Engineer: The target is an XRE family transcriptional regulator from Selenomonadaceae: MSINIHLLRSCMTYNSLTEEDVRKAIGMDKATFSTRMKDGDFTISQIHKMMRYIPLALEDVCSIFFSDDWGEYK

The starting nanobody, numbered sequentially, is: QVQLQESGGGLVQAGGSLRLSCVASGRSISDDLMVWFRQAPGKERKFVAAIFRELEFYAESVKGRFTISRDNAKNTVHLQMNSLKPEDTAVYYCHSRDLRTFADYWGKGTQVTVSS

Predicted starting complex, target first:
């Protein structure tokens, strides 16, 4: 199951981060990053690096990386 | 078969402390999102704290009083609860979310009762 790329981009914009900023922070080449931003198929280590770099509340972490079916925990 | 077992609940006076533990068996939780929820009588289950690797998240009502931590060698998550208040009275549930499969696992809960 892929991550929510649209919400990830929105969170980057809200935090004044470009895709290039995030790409460099996670240490990914441009071609590979472009592909991952289309398919959402990041590794756990890459997701962890993004979570360290991008300031996210738990709700955003869950919505982007851990699937929307978590809404029941409220 | 994956199981989560909470422990450390009990009766404590306001201002006191408790330390909850959640021991997992059947899989490693080192790459899971681990969450504590609580449910007060007659209320819906609410988020308390979460941990993913070293990243910690807290509900506003517990920030500065509760600390979540993980001991990967023991496959255990802890919740240190300080400065407890009567409104912290609830059944506390441990929850595990597997990032790769999105499978959810729940413990049976442990009762925390804070008397005034």
């Amino acid at each position: 199951m892929s991550i929510n790329i649209h919400l990830l981009r929105s969170c980057m914009t809200y935090n004044s981060l470009t895709e290039e900023d995030v790409r460099k922070a996670i240490g990914m080449d441009k071609a590979t990053f472009s592909t991952r931003m289309k398919d959402g198929d990041f590794t756990i280590s890459q997701i962890h690096k993004m979570m360290r770099y991008i300031p996210l509340a738990l709700e955003d972490v869950c919505s982007i990386f851990f699937s929307d079916d978590w809404g029941e925990y409220k | 078969q994956v199981q989560l077992q909470e422990s450390g609940g009990g009766l404590v006076q306001a201002g006191g402390s408790l330390r909850l533990s959640c021991v997992a068996s059947g899989r490693s939780i080192s790459d899971d999102l681990m969450v504590w929820f609580r449910q007060a009588p007659g209320k819906e289950r609410k988020f308390v704290a979460a941990i993913f690797r070293e990243l910690e998240f807290y509900a506003e009502s517990v920030k500065g009083r509760f600390t979540i931590s993980r001991d990967n060698a023991k496959n255990t998550v802890h919740l240190q609860m300080n400065s407890l208040k009567p409104e912290d009275t609830a059944v506390y549930y441990c929850h595990s979310r597997d990032l790769r499969t999105f499978a959810d696992y729940w413990g049976k809960g442990t009762q925390v009762t804070v008397s005034s």

Analyst: All complexes here are modelled, and the binding outcomes are predicted from them, not measured.

Engineer: What does Arg97Phe do? In the binder's CDR3, Arg97 hydrogen-bonds to the target's Phe66 backbone, forms a salt bridge with Asp69 and rests against Trp70.

Analyst: Predicted binding is far weaker than for the starting design, and the mutant has no reliable placement. Phenylalanine cannot make either polar interaction, which may explain the loss.

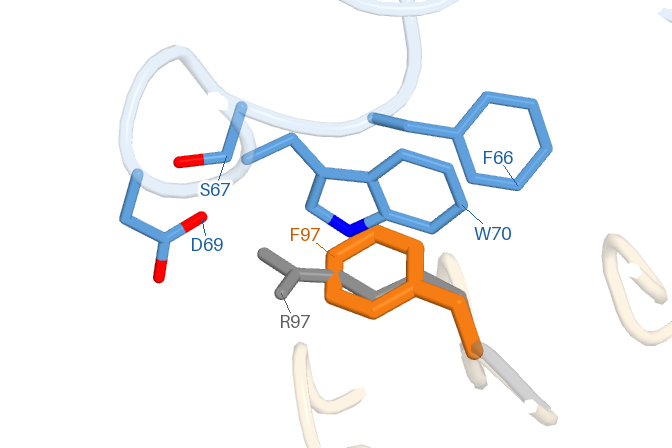
Arg97Phe overlaid on the starting pose near target Phe66, Asp69 and Trp70, with the old side chain gray, the new one orange and target residues blue. Here and below, any dashes link polar atoms that lie close in one sampled model; the text counts only contacts that most of the models share.

Engineer: And Leu99Met? This CDR3 leucine sits among the target's Ile44, Ile47, Phe65 and Phe66.

Analyst: It scores far below the starting design. No trustworthy complex emerges, but this hydrophobic patch may prefer a compact, branched side chain to a longer, flexible one.

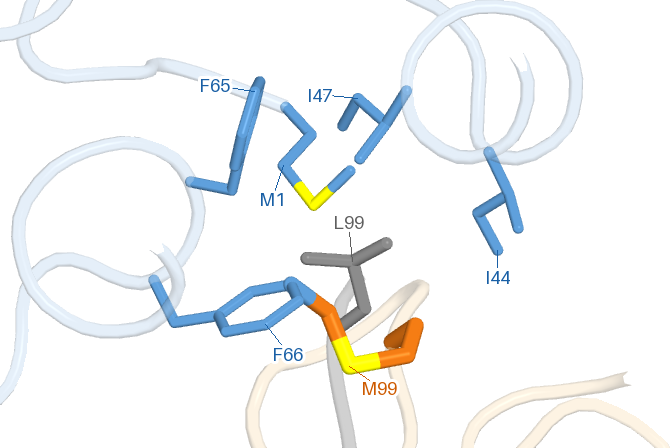
Leu99Met beside target Ile44, Ile47, Phe65 and Phe66.

Engineer: In CDR2, Phe52 touches the target's His48, Met51 and Phe66. How does Phe52Val fare?

Analyst: The calculation strongly disfavors it. Its contacts are uncertain, though valine is plausibly too short to reach Met51 and Phe66.

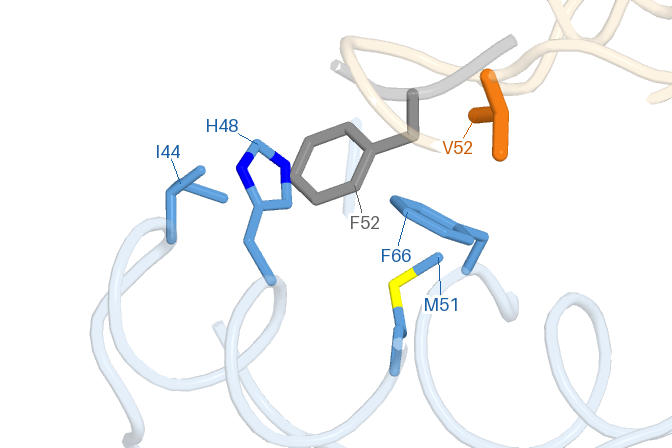
Phe52Val with target His48, Met51 and Phe66.

Engineer: What about Phe102Arg in CDR3, where the ring lies against the target's Met1, Phe66 and Ser67?

Analyst: It is predicted to improve binding and becomes the current lead. Arginine keeps the Phe66 contact and hydrogen-bonds to the backbone of target Ser2 and Phe65. Those bonds probably outweigh the lost packing, including that of binder Phe57 against target Met51.

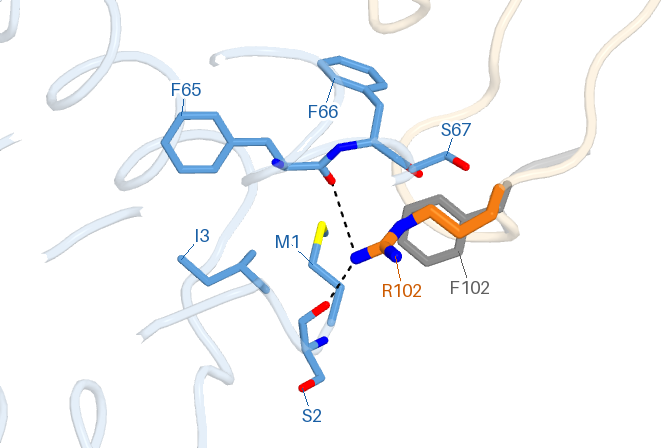
Phe102Arg among target Met1, Ser2, Phe65, Phe66 and Ser67.

Engineer: In this lead, binder Arg97 simply leans on the target's Phe66 and Trp70. What happens with Arg97Tyr?

Analyst: The modelled interaction gets much weaker, with no dependable binding geometry. There is no salt bridge here to lose, so arginine's flexibility or overall charge may be what matters.

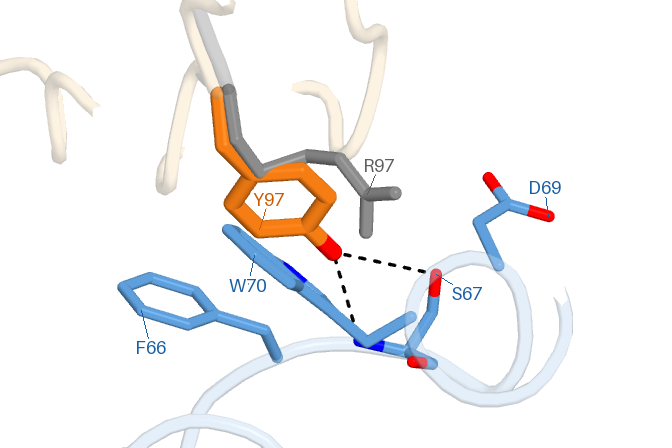
Arg97Tyr near target Phe66, Asp69 and Trp70.

Engineer: How about Leu99Asn? The binder's leucine now contacts target Met1, Ile44, Ile47, Phe65 and Phe66.

Analyst: It is predicted to impair binding severely. The mutant cannot be placed with confidence; burying a polar amide among these nonpolar side chains is probably costly.

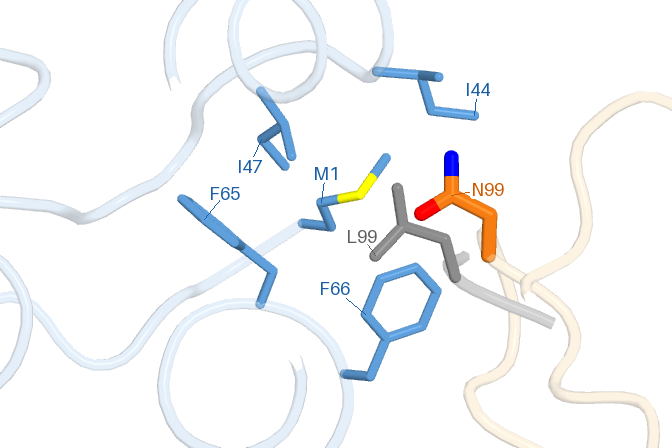
Leu99Asn overlaid on the lead's pose, with target Met1, Ile44, Ile47, Phe65 and Phe66.

Engineer: Leu33 in CDR1 meets the target's Leu58 and Phe66. What does Leu33Trp give?

Analyst: A mutant that scores far below the current lead. Its arrangement is unresolved, but the indole may be too bulky for the space leucine occupies.

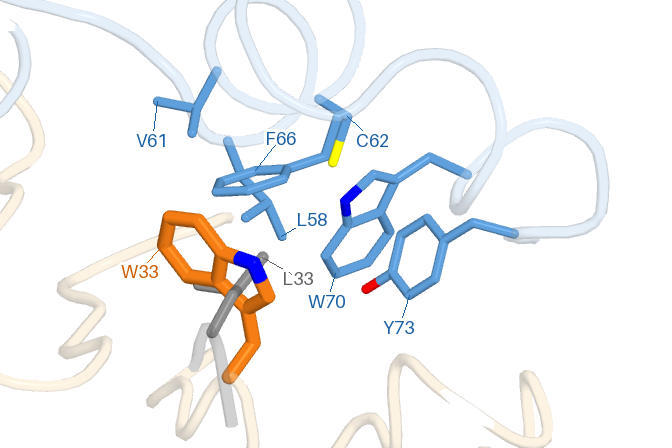
Leu33Trp with target Leu58, Phe66, Trp70 and Tyr73.

Engineer: And Ala50Pro, at the CDR2 alanine touching target Leu58?

Analyst: Predicted binding is much weaker, and no convincing pose appears. Proline removes a backbone hydrogen-bond donor and restricts the chain, so it may distort the strand supporting CDR2.

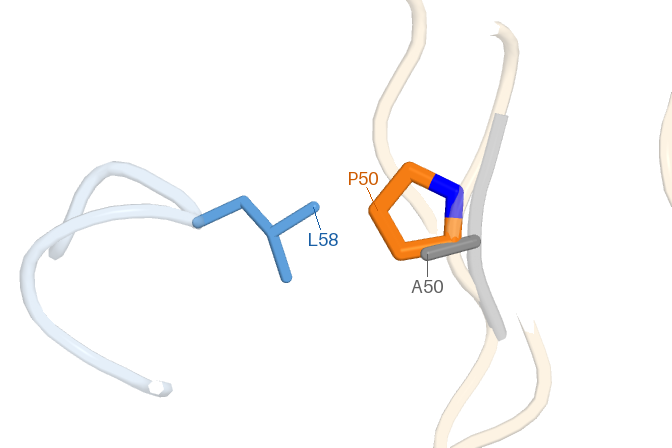
Ala50Pro overlaid on the lead's pose beside target Leu58.

Engineer: Arg100 in CDR3 lies against target Ile44. What is the effect of Arg100Val?

Analyst: The calculation disfavors it. Valine still touches Ile44, while binder Arg97 loses contact with target Trp70. Merely touching Ile44 seems insufficient, and arginine's length or charge may help the loop sit well.

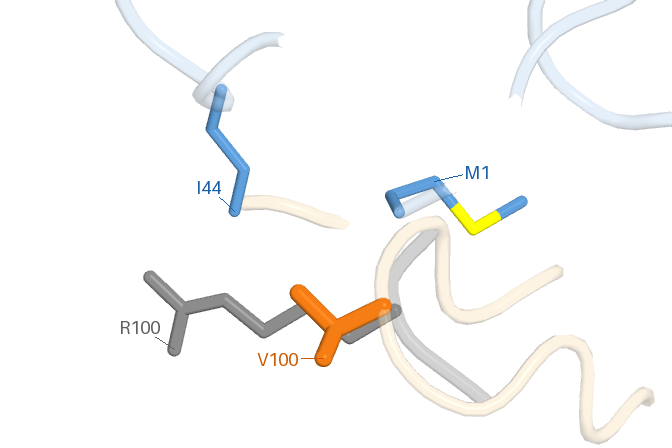
Arg100Val near target Met1 and Ile44.

Engineer: What about Phe52Leu? In the current lead, the binder's ring contacts target His48 and Met51.

Analyst: The modelled interaction weakens greatly. Leucine touches Met51 and Phe66 but not His48. Binder Leu55 also loses target Arg52, and binder Phe57 loses target Val61, suggesting that the smaller side chain loosens CDR2 packing in this sequence context.

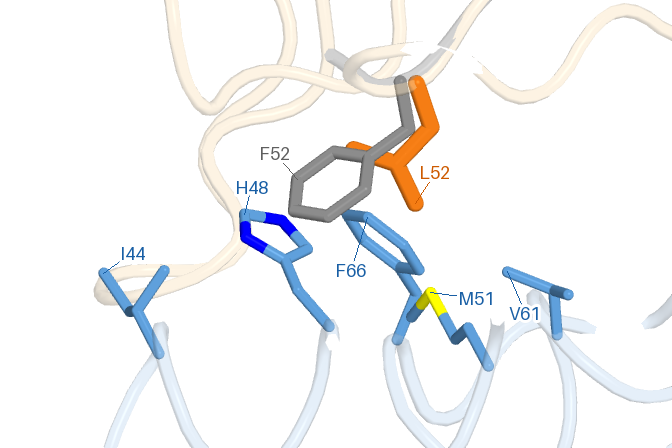
Phe52Leu among target His48, Met51, Val61 and Phe66.

Engineer: Its CDR2 neighbor Arg53 both touches and hydrogen-bonds to target His48. How does Arg53Phe compare?

Analyst: Predicted binding is stronger, making Arg53Phe+Phe102Arg the current lead. The ring gives up the hydrogen bond but stays against His48 and reaches target Ile44. That nonpolar coverage apparently also outweighs losses elsewhere: binder Leu33 leaves target Leu58, binder Arg97 leaves target Trp70, and binder Arg102 drops its bond to the target's Phe65 backbone.

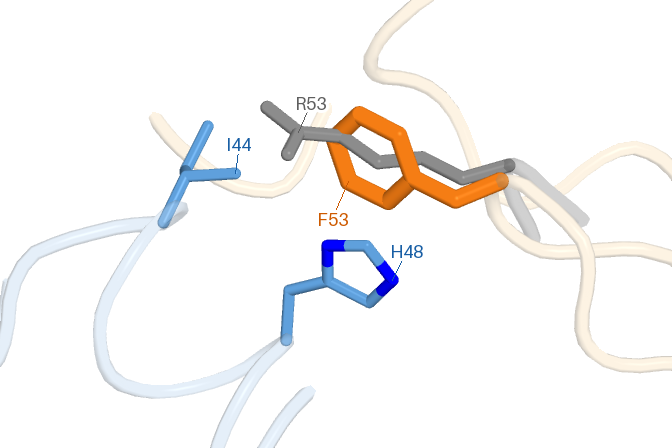
Arg53Phe beside target Ile44 and His48.

Engineer: Binder Arg97 now touches only target Phe66. What does Arg97Tyr do on this background?

Analyst: It scores below the current lead. Tyrosine hydrogen-bonds to the Phe66 backbone and contacts Phe66 and Trp70, and binder Leu33 and Val35 also reach target Trp70. However, binder Phe37 loses target Glu72 and Tyr73, and binder Ala50 loses target Leu58. Accommodating the ring may cost more elsewhere than it gains locally.

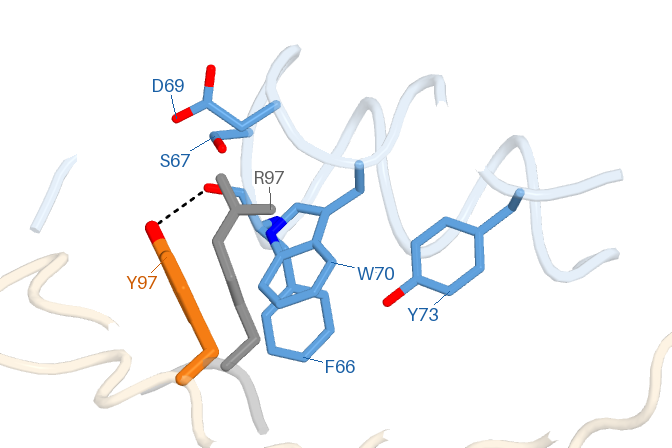
Arg97Tyr with target Phe66, Trp70 and Tyr73.

Engineer: And Leu33Gln, with the binder's leucine currently against target Phe66 and Tyr73?

Analyst: It is heavily disfavored by the calculation. Glutamine touches target Trp70 instead. Among other rearrangements, binder Val35 loses target Tyr73 and binder Phe52 loses target His48. Together with the tryptophan result, this suggests a need for a medium-sized hydrophobic residue.

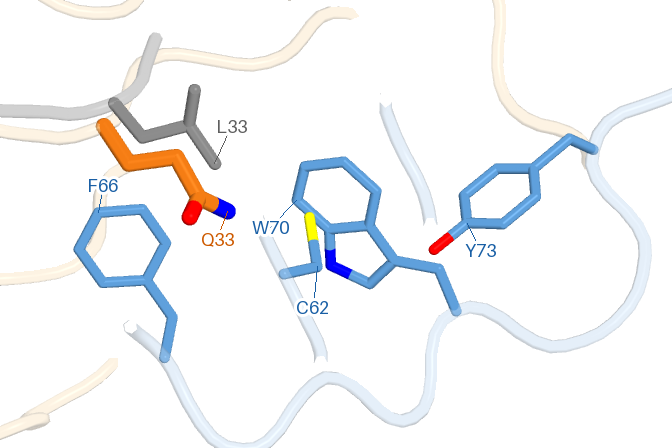
Leu33Gln near target Phe66, Trp70 and Tyr73.

Engineer: Binder Arg100 still rests on target Ile44. What comes of Arg100Phe?

Analyst: The substitution is predicted to impair binding. Phenylalanine keeps Ile44 and adds target Met1, so the contacts do not explain the result. As with valine, removing a charged side chain may be the drawback.

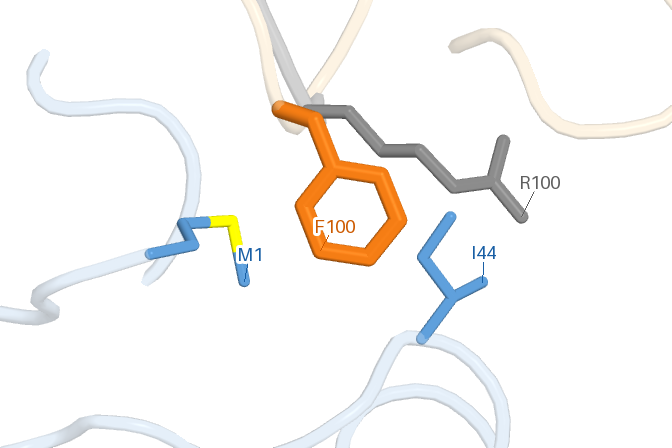
Arg100Phe beside target Met1 and Ile44.

Engineer: Phe57 in CDR2 covers the target's Met51, Leu58 and Val61. How does Phe57Gln do?

Analyst: The modelled interaction gets weaker. Glutamine ends up against target Trp70 as the binder shifts. Binder Phe52 moves onto Leu58 and Val61, while framework Phe47 loses Leu58 and binder Leu33 loses target Phe66. The original ring probably helps fix the binder's orientation on this hydrophobic surface.

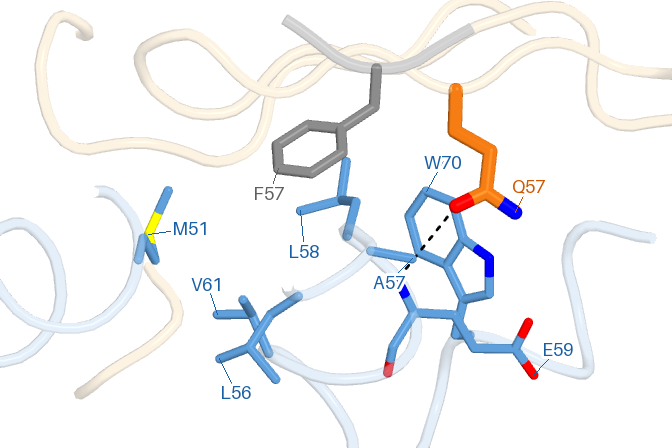
Phe57Gln with target Met51, Leu58, Val61 and Trp70.

Engineer: What does Phe52Leu do with Phe53 beside it? Binder Phe52 currently contacts target His48, Met51 and Phe66.

Analyst: It scores above the current lead and is carried forward. Leucine retains Met51 and Phe66. Binder Phe53 gains target Met51, binder Glu54 settles against His48, and binder Leu33 regains target Leu58, although binder Leu55 and Leu99 lose target Arg52 and Ile47, respectively. The same substitution is strongly disfavored beside Arg53, so the neighboring ring plausibly covers surface that leucine leaves open.

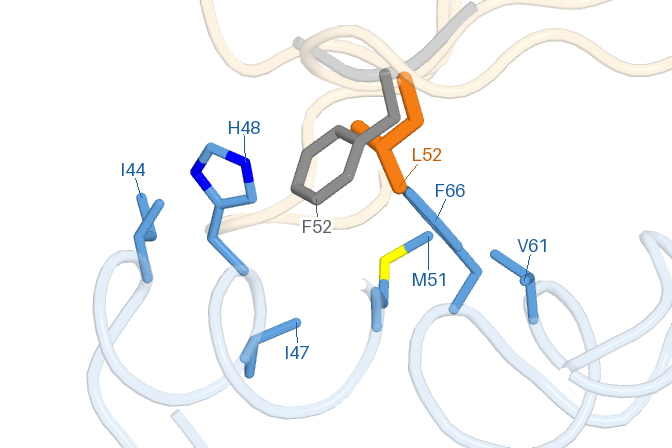
Phe52Leu among target Ile44, His48, Met51 and Phe66.

Engineer: And Phe57Met? The binder's ring now sits on target Ala57, Leu58 and Val61.

Analyst: Predicted binding is far weaker. Methionine touches target Leu58, Glu59 and Trp70 in a displaced pose. Binder Leu52 and Leu55 move onto Leu58 as binder Phe47 and Ala50 leave it, and Leu52 loses target Met51. Since glutamine also shifts the pose, the ring's shape seems to matter beyond hydrophobicity alone.

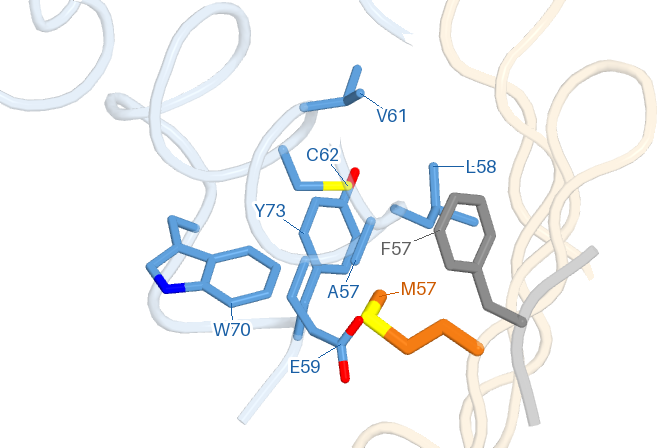
Phe57Met near target Ala57, Leu58, Glu59, Val61 and Trp70.

Engineer: Which design comes out best overall?

Analyst: Phe52Leu+Arg53Phe+Phe102Arg, which scores far above the starting design and has a confidently predicted interface. Its sequence is: QVQLQESGGGLVQAGGSLRLSCVASGRSISDDLMVWFRQAPGKERKFVAAILFELEFYAESVKGRFTISRDNAKNTVHLQMNSLKPEDTAVYYCHSRDLRTRADYWGKGTQVTVSS

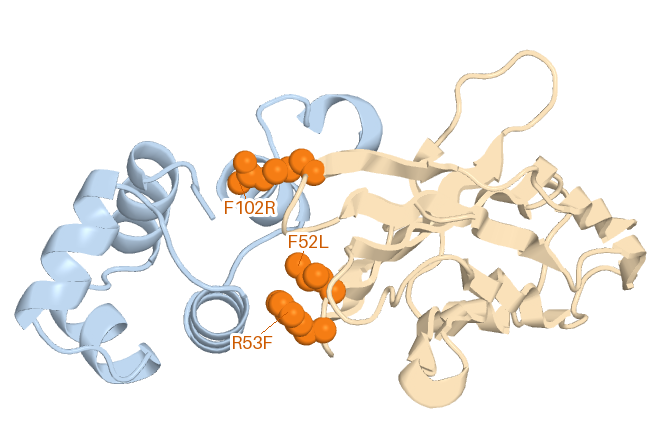
The final complex, with the target pale blue, the binder pale orange, and the Phe52Leu+Arg53Phe+Phe102Arg side chains as orange spheres.

Engineer: What does this target want from a binder?

Analyst: The predictions favor closely fitted hydrophobic side chains on its helices, supported by polar bonds. In CDR2, they favor Phe53 across target Ile44, His48 and Met51, and Phe57 on target Ala57, Leu58 and Val61. Leucine is favored at binder position 52 beside Phe53, but not beside Arg53. Medium-sized, branched side chains suit binder Leu33, against target Leu58 and Phe66, and binder Leu99, against target Met1, Ile44 and Phe66.

In CDR3, the predictions favor Arg102 donating hydrogen bonds to the target's Ser2 and Phe65 backbone, and keeping Arg97 on target Phe66 and Arg100 on target Ile44. Binder Glu54 pairs with target His48 and Arg52, and framework Phe37 and Phe47 meet target Tyr73, though no substitution tests these positions.

The calculations argue against aromatic rings at binder position 97, valine or phenylalanine at 100, methionine or polar amides at 57 and 99, and tryptophan or glutamine at 33. Proline at 50 and valine at 52 are also disfavored, each on a single background, and position 52 shows that a predicted preference can reverse when a neighbor changes.